# Substitutions in an antibody Fv against a tautomerase family protein

## The starting interface

The starting design was an antibody Fv that sat across a loop and a neighbouring helical surface of its target, a tautomerase family protein from Pseudomonadota. Nothing was measured in the laboratory: all structures and effects were computed predictions.

Target sequence: MPLVRISLLRGKSRAYRNAIAENVYQALRERFNVPEDDRFMVITEHDPEELIFSRSYMGMARTDDFVLIQLTVSNTRTQAQKNALYARIVERLQQDPGIAPDDVMISLVEGDKGNWSFGQGLAQYVM

Starting design: VH: EVQLVQSGAEVKKPGSSVKVSCKASGGDFRQHYMSWVRQAPGQGLEWMGVIVPEFGSTDYAQKFQGRVTITADESTSTAYMELSSLRSEDTAVYYCARMNYSTSPDDPSYWGQGTLVTVSS VL: NFMLTQPHSVSESPGKTVTISCTRSSGDIAVWGVQWYQQRPGSAPTTVIYRGDKRPSGVPDRFSGSIDSSSNSASLTISGLKTEDEADYYCQSIDYTTQSFVFGGGTKLTVL

In silico complex, binder last:
Amino acid sequence: MPLVRISLLRGKSRAYRNAIAENVYQALRERFNVPEDDRFMVITEHDPEELIFSRSYMGMARTDDFVLIQLTVSNTRTQAQKNALYARIVERLQQDPGIAPDDVMISLVEGDKGNWSFGQGLAQYVM
Amino acid sequence: EVQLVQSGAEVKKPGSSVKVSCKASGGDFRQHYMSWVRQAPGQGLEWMGVIVPEFGSTDYAQKFQGRVTITADESTSTAYMELSSLRSEDTAVYYCARMNYSTSPDDPSYWGQGTLVTVSS
Amino acid sequence: NFMLTQPHSVSESPGKTVTISCTRSSGDIAVWGVQWYQQRPGSAPTTVIYRGDKRPSGVPDRFSGSIDSSSNSASLTISGLKTEDEADYYCQSIDYTTQSFVFGGGTKLTVL
């Protein structure tokens, strides 16, 4: 069950933003074996004062196409699986909508399955 | 301008270890990848491993797992590669290289001058 | 895991144009780009192209790089060949699943 938050600068079209969301979801399906319809995503556009990022940290060449992708997932995956996910997200986003690898930053947060409630005030994963 | 200066040539016996140094100047040592690449006589380039000096994190080619150790000293801006259990086929020129994935037009890869390590009895 | 395949050698006359290919066996070559290194005998490699088509400062504009996504390959093109271009040329990319660097086998350029 991944929760996805996508943050980018204001000024991109709806089609552009939808392409980001779709390709991140497909990467999760391919590399984390996320089931169909297991899709929970928040997309937020920011004015420049509200999304502050280094253009050059770790030798990057970032532009205003910068996108921050935060993933909250269960702690059930290996580092190799995470590396494969990061690479696949970047590969897909460069194809559509055409975001350079340096502009894609991914933060992955892992938690126990007991840290989810999908509704009704219940922890369905640990019932 | 980034410059990488390596330690001098070494002659080693089989079964011993060698430690090659690579001193960086003219850049931000901590936030760039430093790779080690070797080239046996008449052969191509072979990547051995990488360090990110900021974090001290390393990754090694499978061929060298267990024999290679890459370290960095941030205070002297120097990376080190140590190769143990030397064999005659380890005779090669060893390079340090700053190989970036950056999209900046002003940040190409930079290479040290190379260190010849000869392994002979 | 992937391989970068280069021709073993190429040759051409001074003043002419040569193209050296680099084919990636798996994974999209365009995503990470390809670096090209020139190595003259007895010298360390130097970068002539990075990110598939970019030239570092000081590299002559007769060196150019391109990517062909349909064949998953990169090309280094050297026009107006000079005898000083005689060298070994290596392409390099990254295996982003293992986070390792991969070199092609190298191409010896002979300028006749």

Residues are numbered sequentially along each chain, not by an antibody scheme, and binder residues are marked heavy or light.

The heavy chain covered the target loop around M58. Heavy Q31 lay against Y57 and M58 and hydrogen-bonded to the M58 backbone, while heavy F55 also rested on M58. Heavy S102 bonded to the backbone of target G59, and heavy T103 to target D102.

The light chain covered the helical surface. Light V31 met target E91, light W32 met V90 and P101, and light Y96 met A87. The light A30 backbone hydrogen-bonded to target Q94, and light D28 bonded to Q95 while sitting near the similarly charged E91. Each mutant was compared with the baseline, the best design up to that point.

## The heavy loops and CDR-L3

When heavy S102Y + light T97G was introduced into the baseline, predicted binding weakened. Heavy S102, in CDR-H3, had bonded to the target G59 backbone, whereas light T97, in CDR-L3, had only grazed target N83. The mutant could not be placed reliably. Tyrosine may have been too large for the serine's site, and glycine may have loosened its loop, but the effects were not separated.

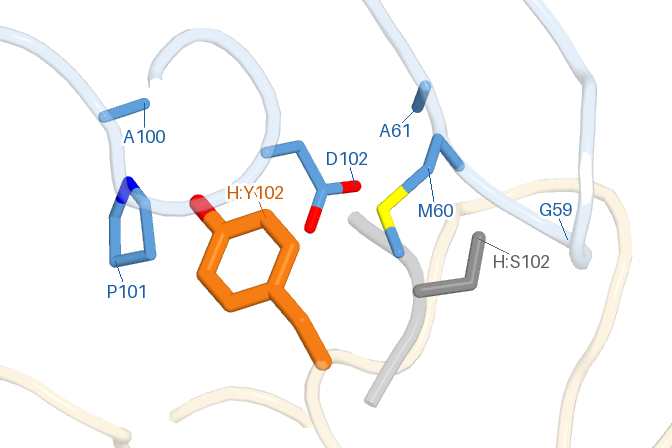
Heavy S102Y is laid onto the earlier design's pose near target G59, A61 and D102, with the old side chain gray, the new one orange and target residues blue. Dashes in these pictures mark polar contacts in a single prediction; the text follows the consensus of the predictions, so the two can differ.

The binder with heavy Q31R + F55Y + Y101K was predicted to underperform the baseline. Heavy Q31 in CDR-H1 and heavy F55 in CDR-H2 had both touched target M58, while heavy Y101 in CDR-H3 had no consistent partner. No dependable pose emerged, so it is only an inference that an added charge and hydroxyl suited the nonpolar methionine poorly.

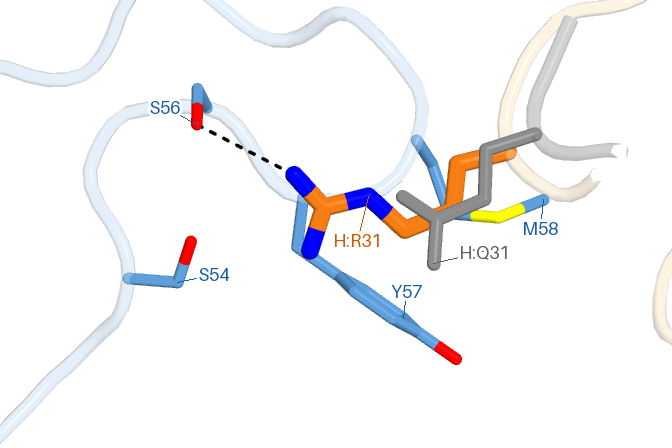
Heavy Q31R is shown with target S56, Y57 and M58.

Computed affinity after heavy V52Y + S104L + light T97I was reduced. The original residues, in CDR-H2, CDR-H3 and CDR-L3, had merely brushed target M58, A61 and N83, respectively. Larger side chains can fill such gaps or crowd them, and the mutant's position was too uncertain to show which occurred. The starting design remained the baseline.

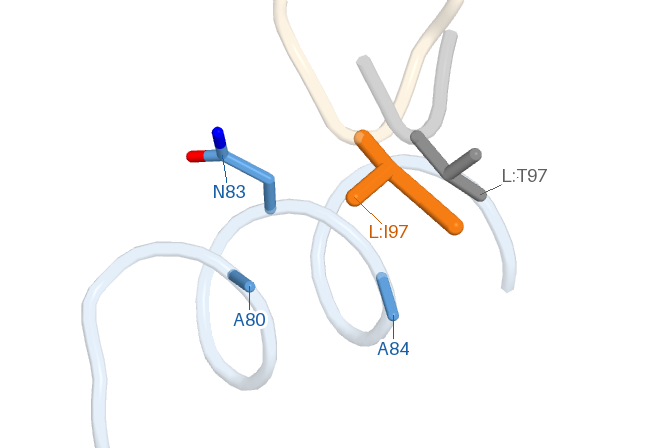
Light T97I is shown with target A80, N83 and A84.

The pair heavy P105S + light T97E strengthened the modelled interaction. Where threonine had scarcely reached target N83, light E97 formed a salt bridge with target R31 and lay against A84. In CDR-H3, the proline had made no stable contact, and heavy S105 now lightly touched target G59, A61 and D102.

Elsewhere, heavy S104 settled against target D102 and light W32 against E91. The close approach of like charges between light D28 and target E91 disappeared, as did the bond from heavy S102 to target G59. Charge pairing and a CDR-H3 freed from proline's constraint were both plausible contributors. Both substitutions were carried forward.

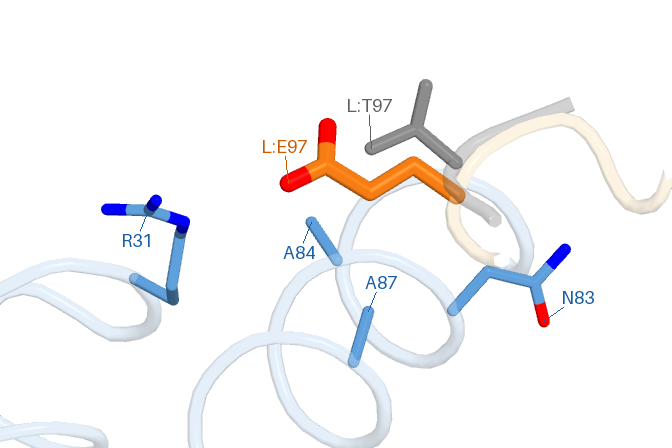
Light T97E is shown with target R31, N83, A84 and A87.

## Around target M58, D102 and A87

Introducing heavy Q31D + N100A gave a large decline in predicted binding. In the baseline, heavy Q31 had contacted target Y57 and M58 and bonded to the M58 backbone, and heavy N100, in CDR-H3, had bonded to the G59 backbone. Neither aspartate nor alanine can replace a side-chain amide as a hydrogen-bond donor. That may have released the target loop, although the mutant gave no trustworthy pose.

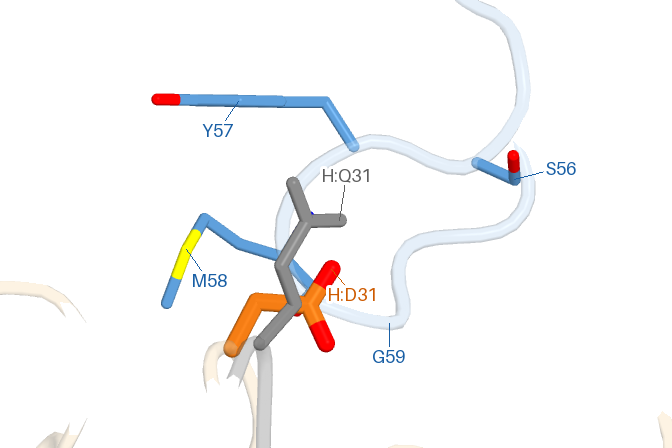
Heavy Q31D is laid onto the earlier design's pose beside target Y57, M58 and G59.

When heavy E54D + S104T + light G27Q was assessed, the binder was predicted to fall short of the baseline. Heavy S104 had rested on target D102. Heavy E54 in CDR-H2 had only skimmed target Y57 and M58, as light G27 in CDR-L1 had skimmed E91. The new arrangement was unresolved, and these modest contacts did not explain the loss.

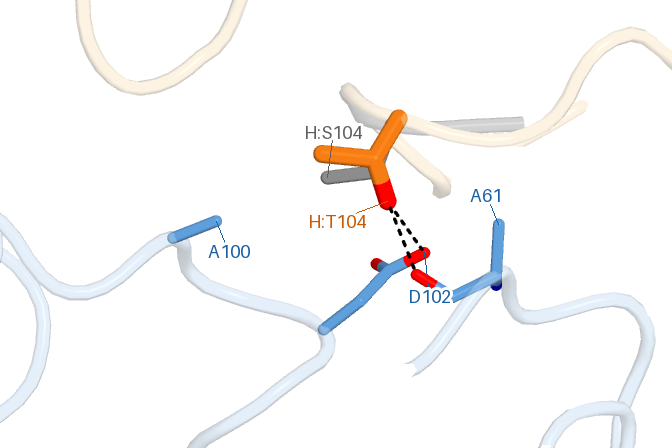
Heavy S104T is shown with target A61, A100 and D102.

When heavy S102D + light Y96V was introduced, modelled binding weakened. Heavy S102 had by now been hydrogen-bonded to target D102, but the aspartate kept no steady contact, consistent with repulsion between two carboxylates. In CDR-L3, valine retained the tyrosine's faint contact with target A87 but not with P101. The salt bridge from light E97 to target R31 was also lost, and target E91 lost both its bond to the light D28 backbone and its packing with light W32.

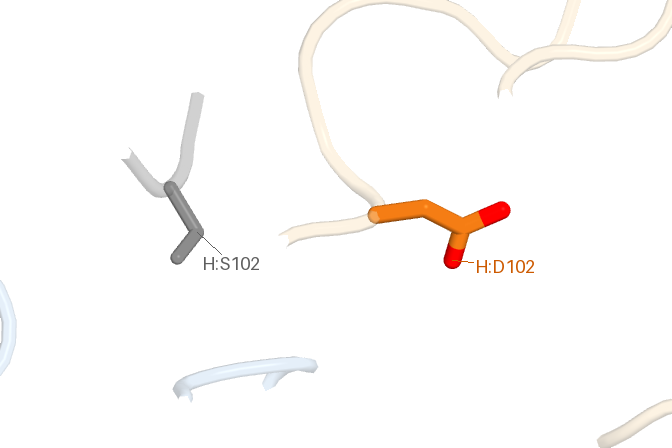
Heavy S102D is shown with the old binder laid onto the new pose and no target residue near enough to draw.

The binder with heavy Q31Y + F55L + light D28E was predicted to underperform the baseline by a wide margin. The heavy substitutions reshaped two residues touching target M58. The light substitution lengthened a CDR-L1 residue that had bonded to target Q95 and, through its backbone, to E91. Disturbing both halves of the interface may explain the size of the loss, but no reliable pose was available to confirm this.

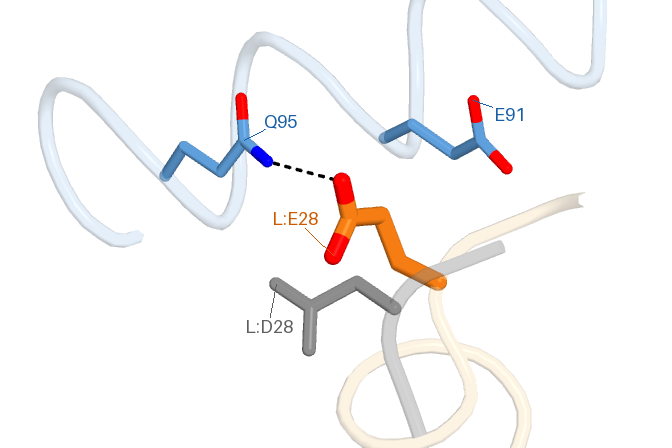
Light D28E is shown with target E91 and Q95.

Predicted affinity after heavy H32Y + V52L + light Y96A was greatly improved. Heavy L52 packed against target M58, which valine had hardly reached. Light A96 sat against target A87, which tyrosine had only grazed in the baseline, suggesting that a small side chain let the loop approach the helix. Heavy Y32, in CDR-H1, lost the histidine's marginal contact with target G59.

Target E91 gained packing from light D28 and a hydrogen bond from light W32. In exchange, heavy Q31 lost its contact with target Y57 and its bond to the M58 backbone, and heavy Y33 eased away from M58. No substitution could be credited alone, and all three entered the baseline.

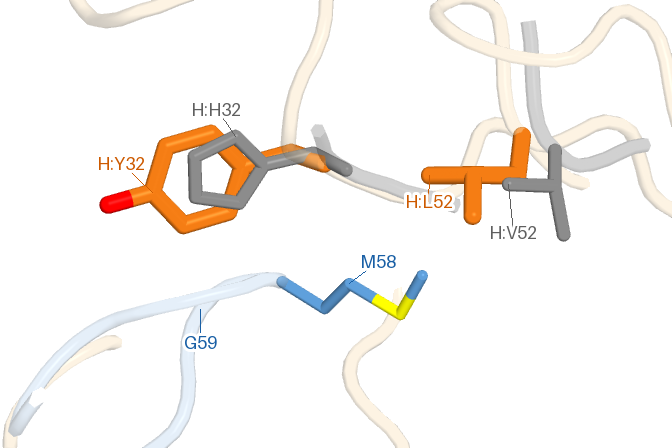
Heavy V52L and heavy H32Y are shown with target M58 and G59.

## CDR-L1 and CDR-H3

The pair light G27K + V31S sharply weakened the computed interaction. Light V31 had lain against target E91 and Q94, and light G27 had been at the fringe of E91. Serine offers less nonpolar surface to those long side chains, and replacing glycine can restrict a loop. Either could have outweighed any attraction between lysine and E91, though the mutant's placement was uncertain.

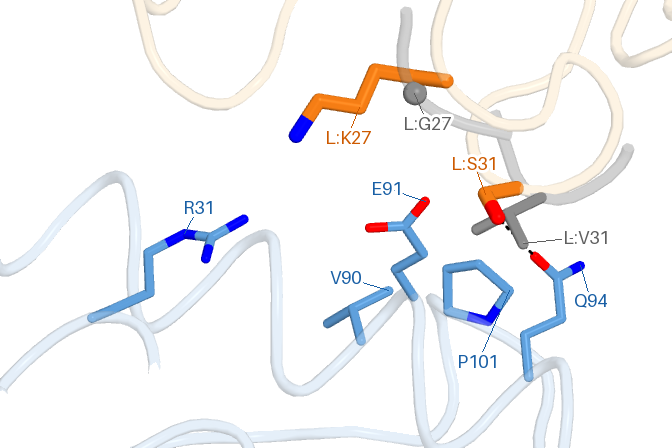
Light V31S and light G27K are shown with target R31, V90, E91 and Q94.

Introducing heavy S105Q + light D28H gave a decline in expected binding. Heavy Q105 reached target G59, which serine had only brushed, and bonded to its backbone. Light H28 kept the contacts with target E91 but lay against Q95 without the aspartate's hydrogen bond. Light W32 gained packing on target E91 and light Q99 bonded to N83, while heavy L52 lost its packing on M58. The added contacts apparently did not compensate for those lost.

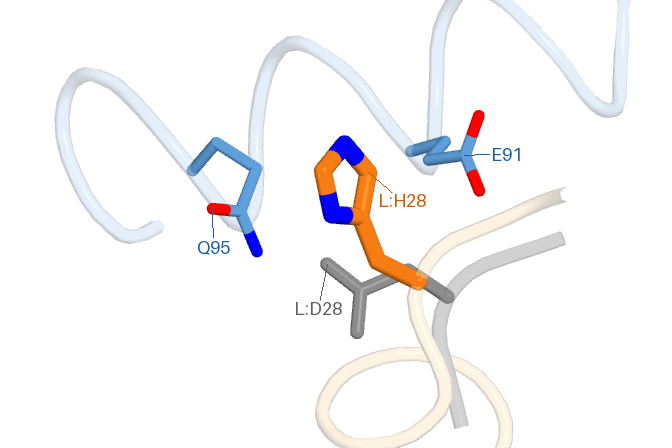
Light D28H is shown with target E91 and Q95.

When heavy S105Y + light V31Y was assessed, predicted binding fell far below the baseline. Heavy S105 had sat at the edge of target G59, A61 and D102, and light V31 had fitted against E91 and Q94. Aromatic rings may have been too bulky at one or both sites, but the complex could not be modelled with confidence.

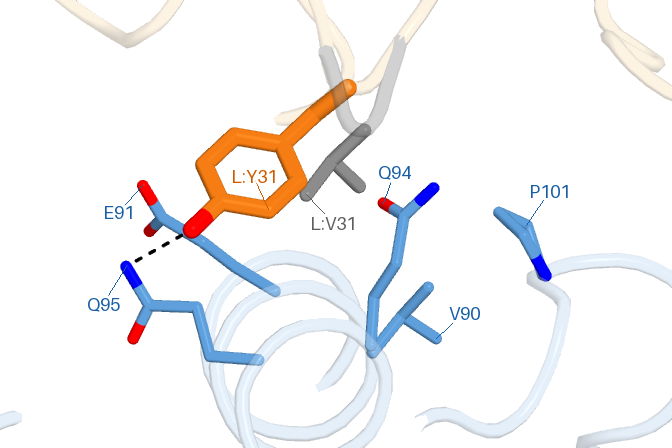
Light V31Y is shown with target V90, E91, Q94 and Q95.

## CDR-H1, CDR-H2 and CDR-L1

When heavy Y32N + Y33F was introduced, predicted binding was essentially unchanged. Neither residue at heavy position 32 held a steady contact, and heavy F33 gave up only a glancing one with target M58. The ring at heavy 32 and the hydroxyl at heavy 33 therefore seemed dispensable in this setting. The baseline was retained.

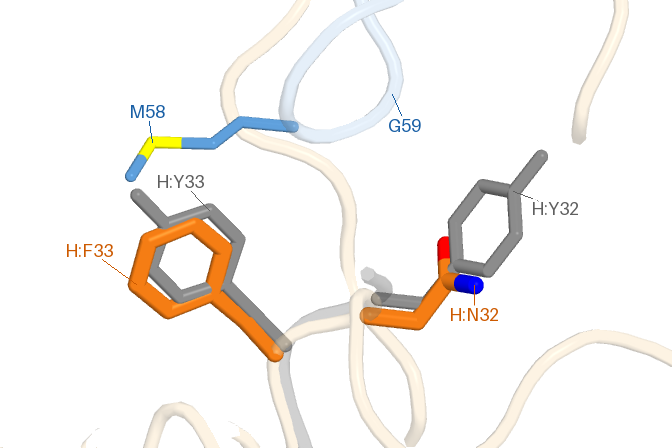
Heavy Y32N and heavy Y33F are shown with target M58 and G59.

Modelled affinity after heavy L52V + E54L was improved. Restoring valine reduced heavy position 52 to a slight contact with target M58. Heavy L54 also just reached M58, whereas glutamate had skimmed Y57. The firmer gains lay in CDR-H1, where heavy Q31 recovered its bond to the M58 backbone and heavy Y33 packed on M58 again. Removing a charge near the methionine may have helped these loops settle, although the substitutions were not separated. Both were carried forward.

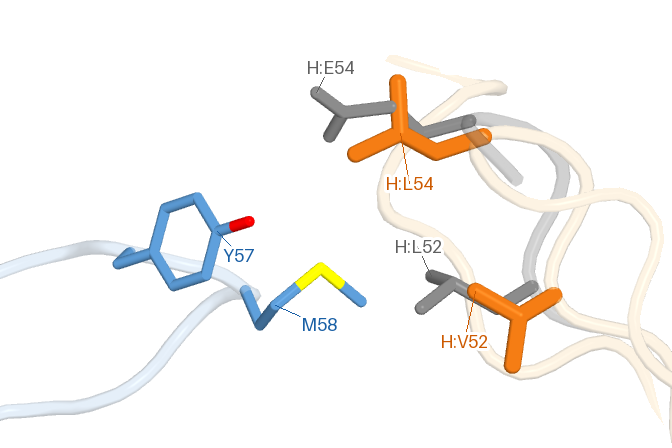
Heavy L52V and heavy E54L are shown with target Y57 and M58.

The pair heavy Q31F + light D28S weakened the predicted interaction. Heavy F31 still lay against target M58 but could not make the glutamine's hydrogen bond to its backbone. Light S28 preserved the contacts with target E91 but lost the bond to Q95. Packing survived at both sites, suggesting that one or both hydrogen bonds mattered.

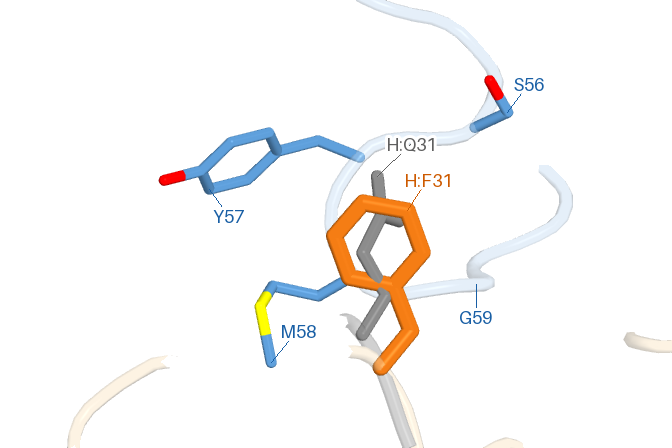
Heavy Q31F is shown with target Y57, M58 and G59.

## The whole interface

The best design carried heavy H32Y + E54L + P105S and light Y96A + T97E. It was predicted to bind far better than the starting design, and its interface was modelled with confidence.

Final design: VH: EVQLVQSGAEVKKPGSSVKVSCKASGGDFRQYYMSWVRQAPGQGLEWMGVIVPLFGSTDYAQKFQGRVTITADESTSTAYMELSSLRSEDTAVYYCARMNYSTSSDDPSYWGQGTLVTVSS VL: NFMLTQPHSVSESPGKTVTISCTRSSGDIAVWGVQWYQQRPGSAPTTVIYRGDKRPSGVPDRFSGSIDSSSNSASLTISGLKTEDEADYYCQSIDAETQSFVFGGGTKLTVL

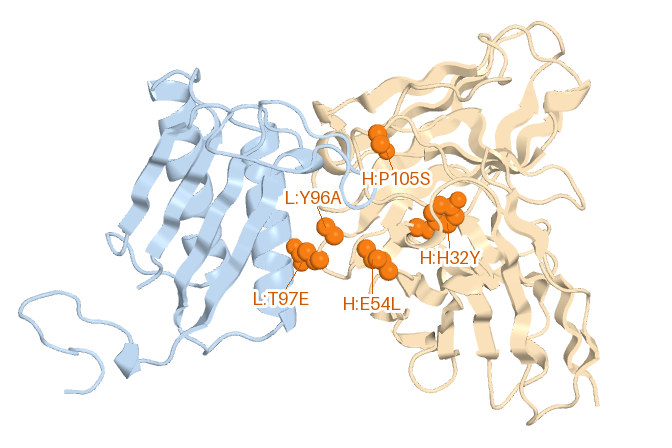
The final complex is shown with the target pale blue, the binder pale orange and side chains that differ from the start as orange spheres.

At the target loop, the predictions favored enclosing M58 with aromatic heavy Y33 and F55, with aliphatic residues nearby at heavy 52 and 54 and a glutamine at heavy 31 to bond to the backbone. Near target D102, they favored small polar serines at heavy 102, 104 and 105.

On the helical surface, they favored light D28 bonding to target Q95, compact light V31 against E91 and Q94, and light W32 covering A87 and V90 while bonding to E91. Alanine suited light 96. Glutamate suited light 97 beside target A84, although its salt bridge to R31 was not among the final contacts.

The predictions argued against bulky replacements for the CDR-H3 serines, an acid facing target D102, and replacing heavy Q31, heavy F55, light D28 or light V31. Because every mutant combined substitutions, these preferences at individual positions remain inferences.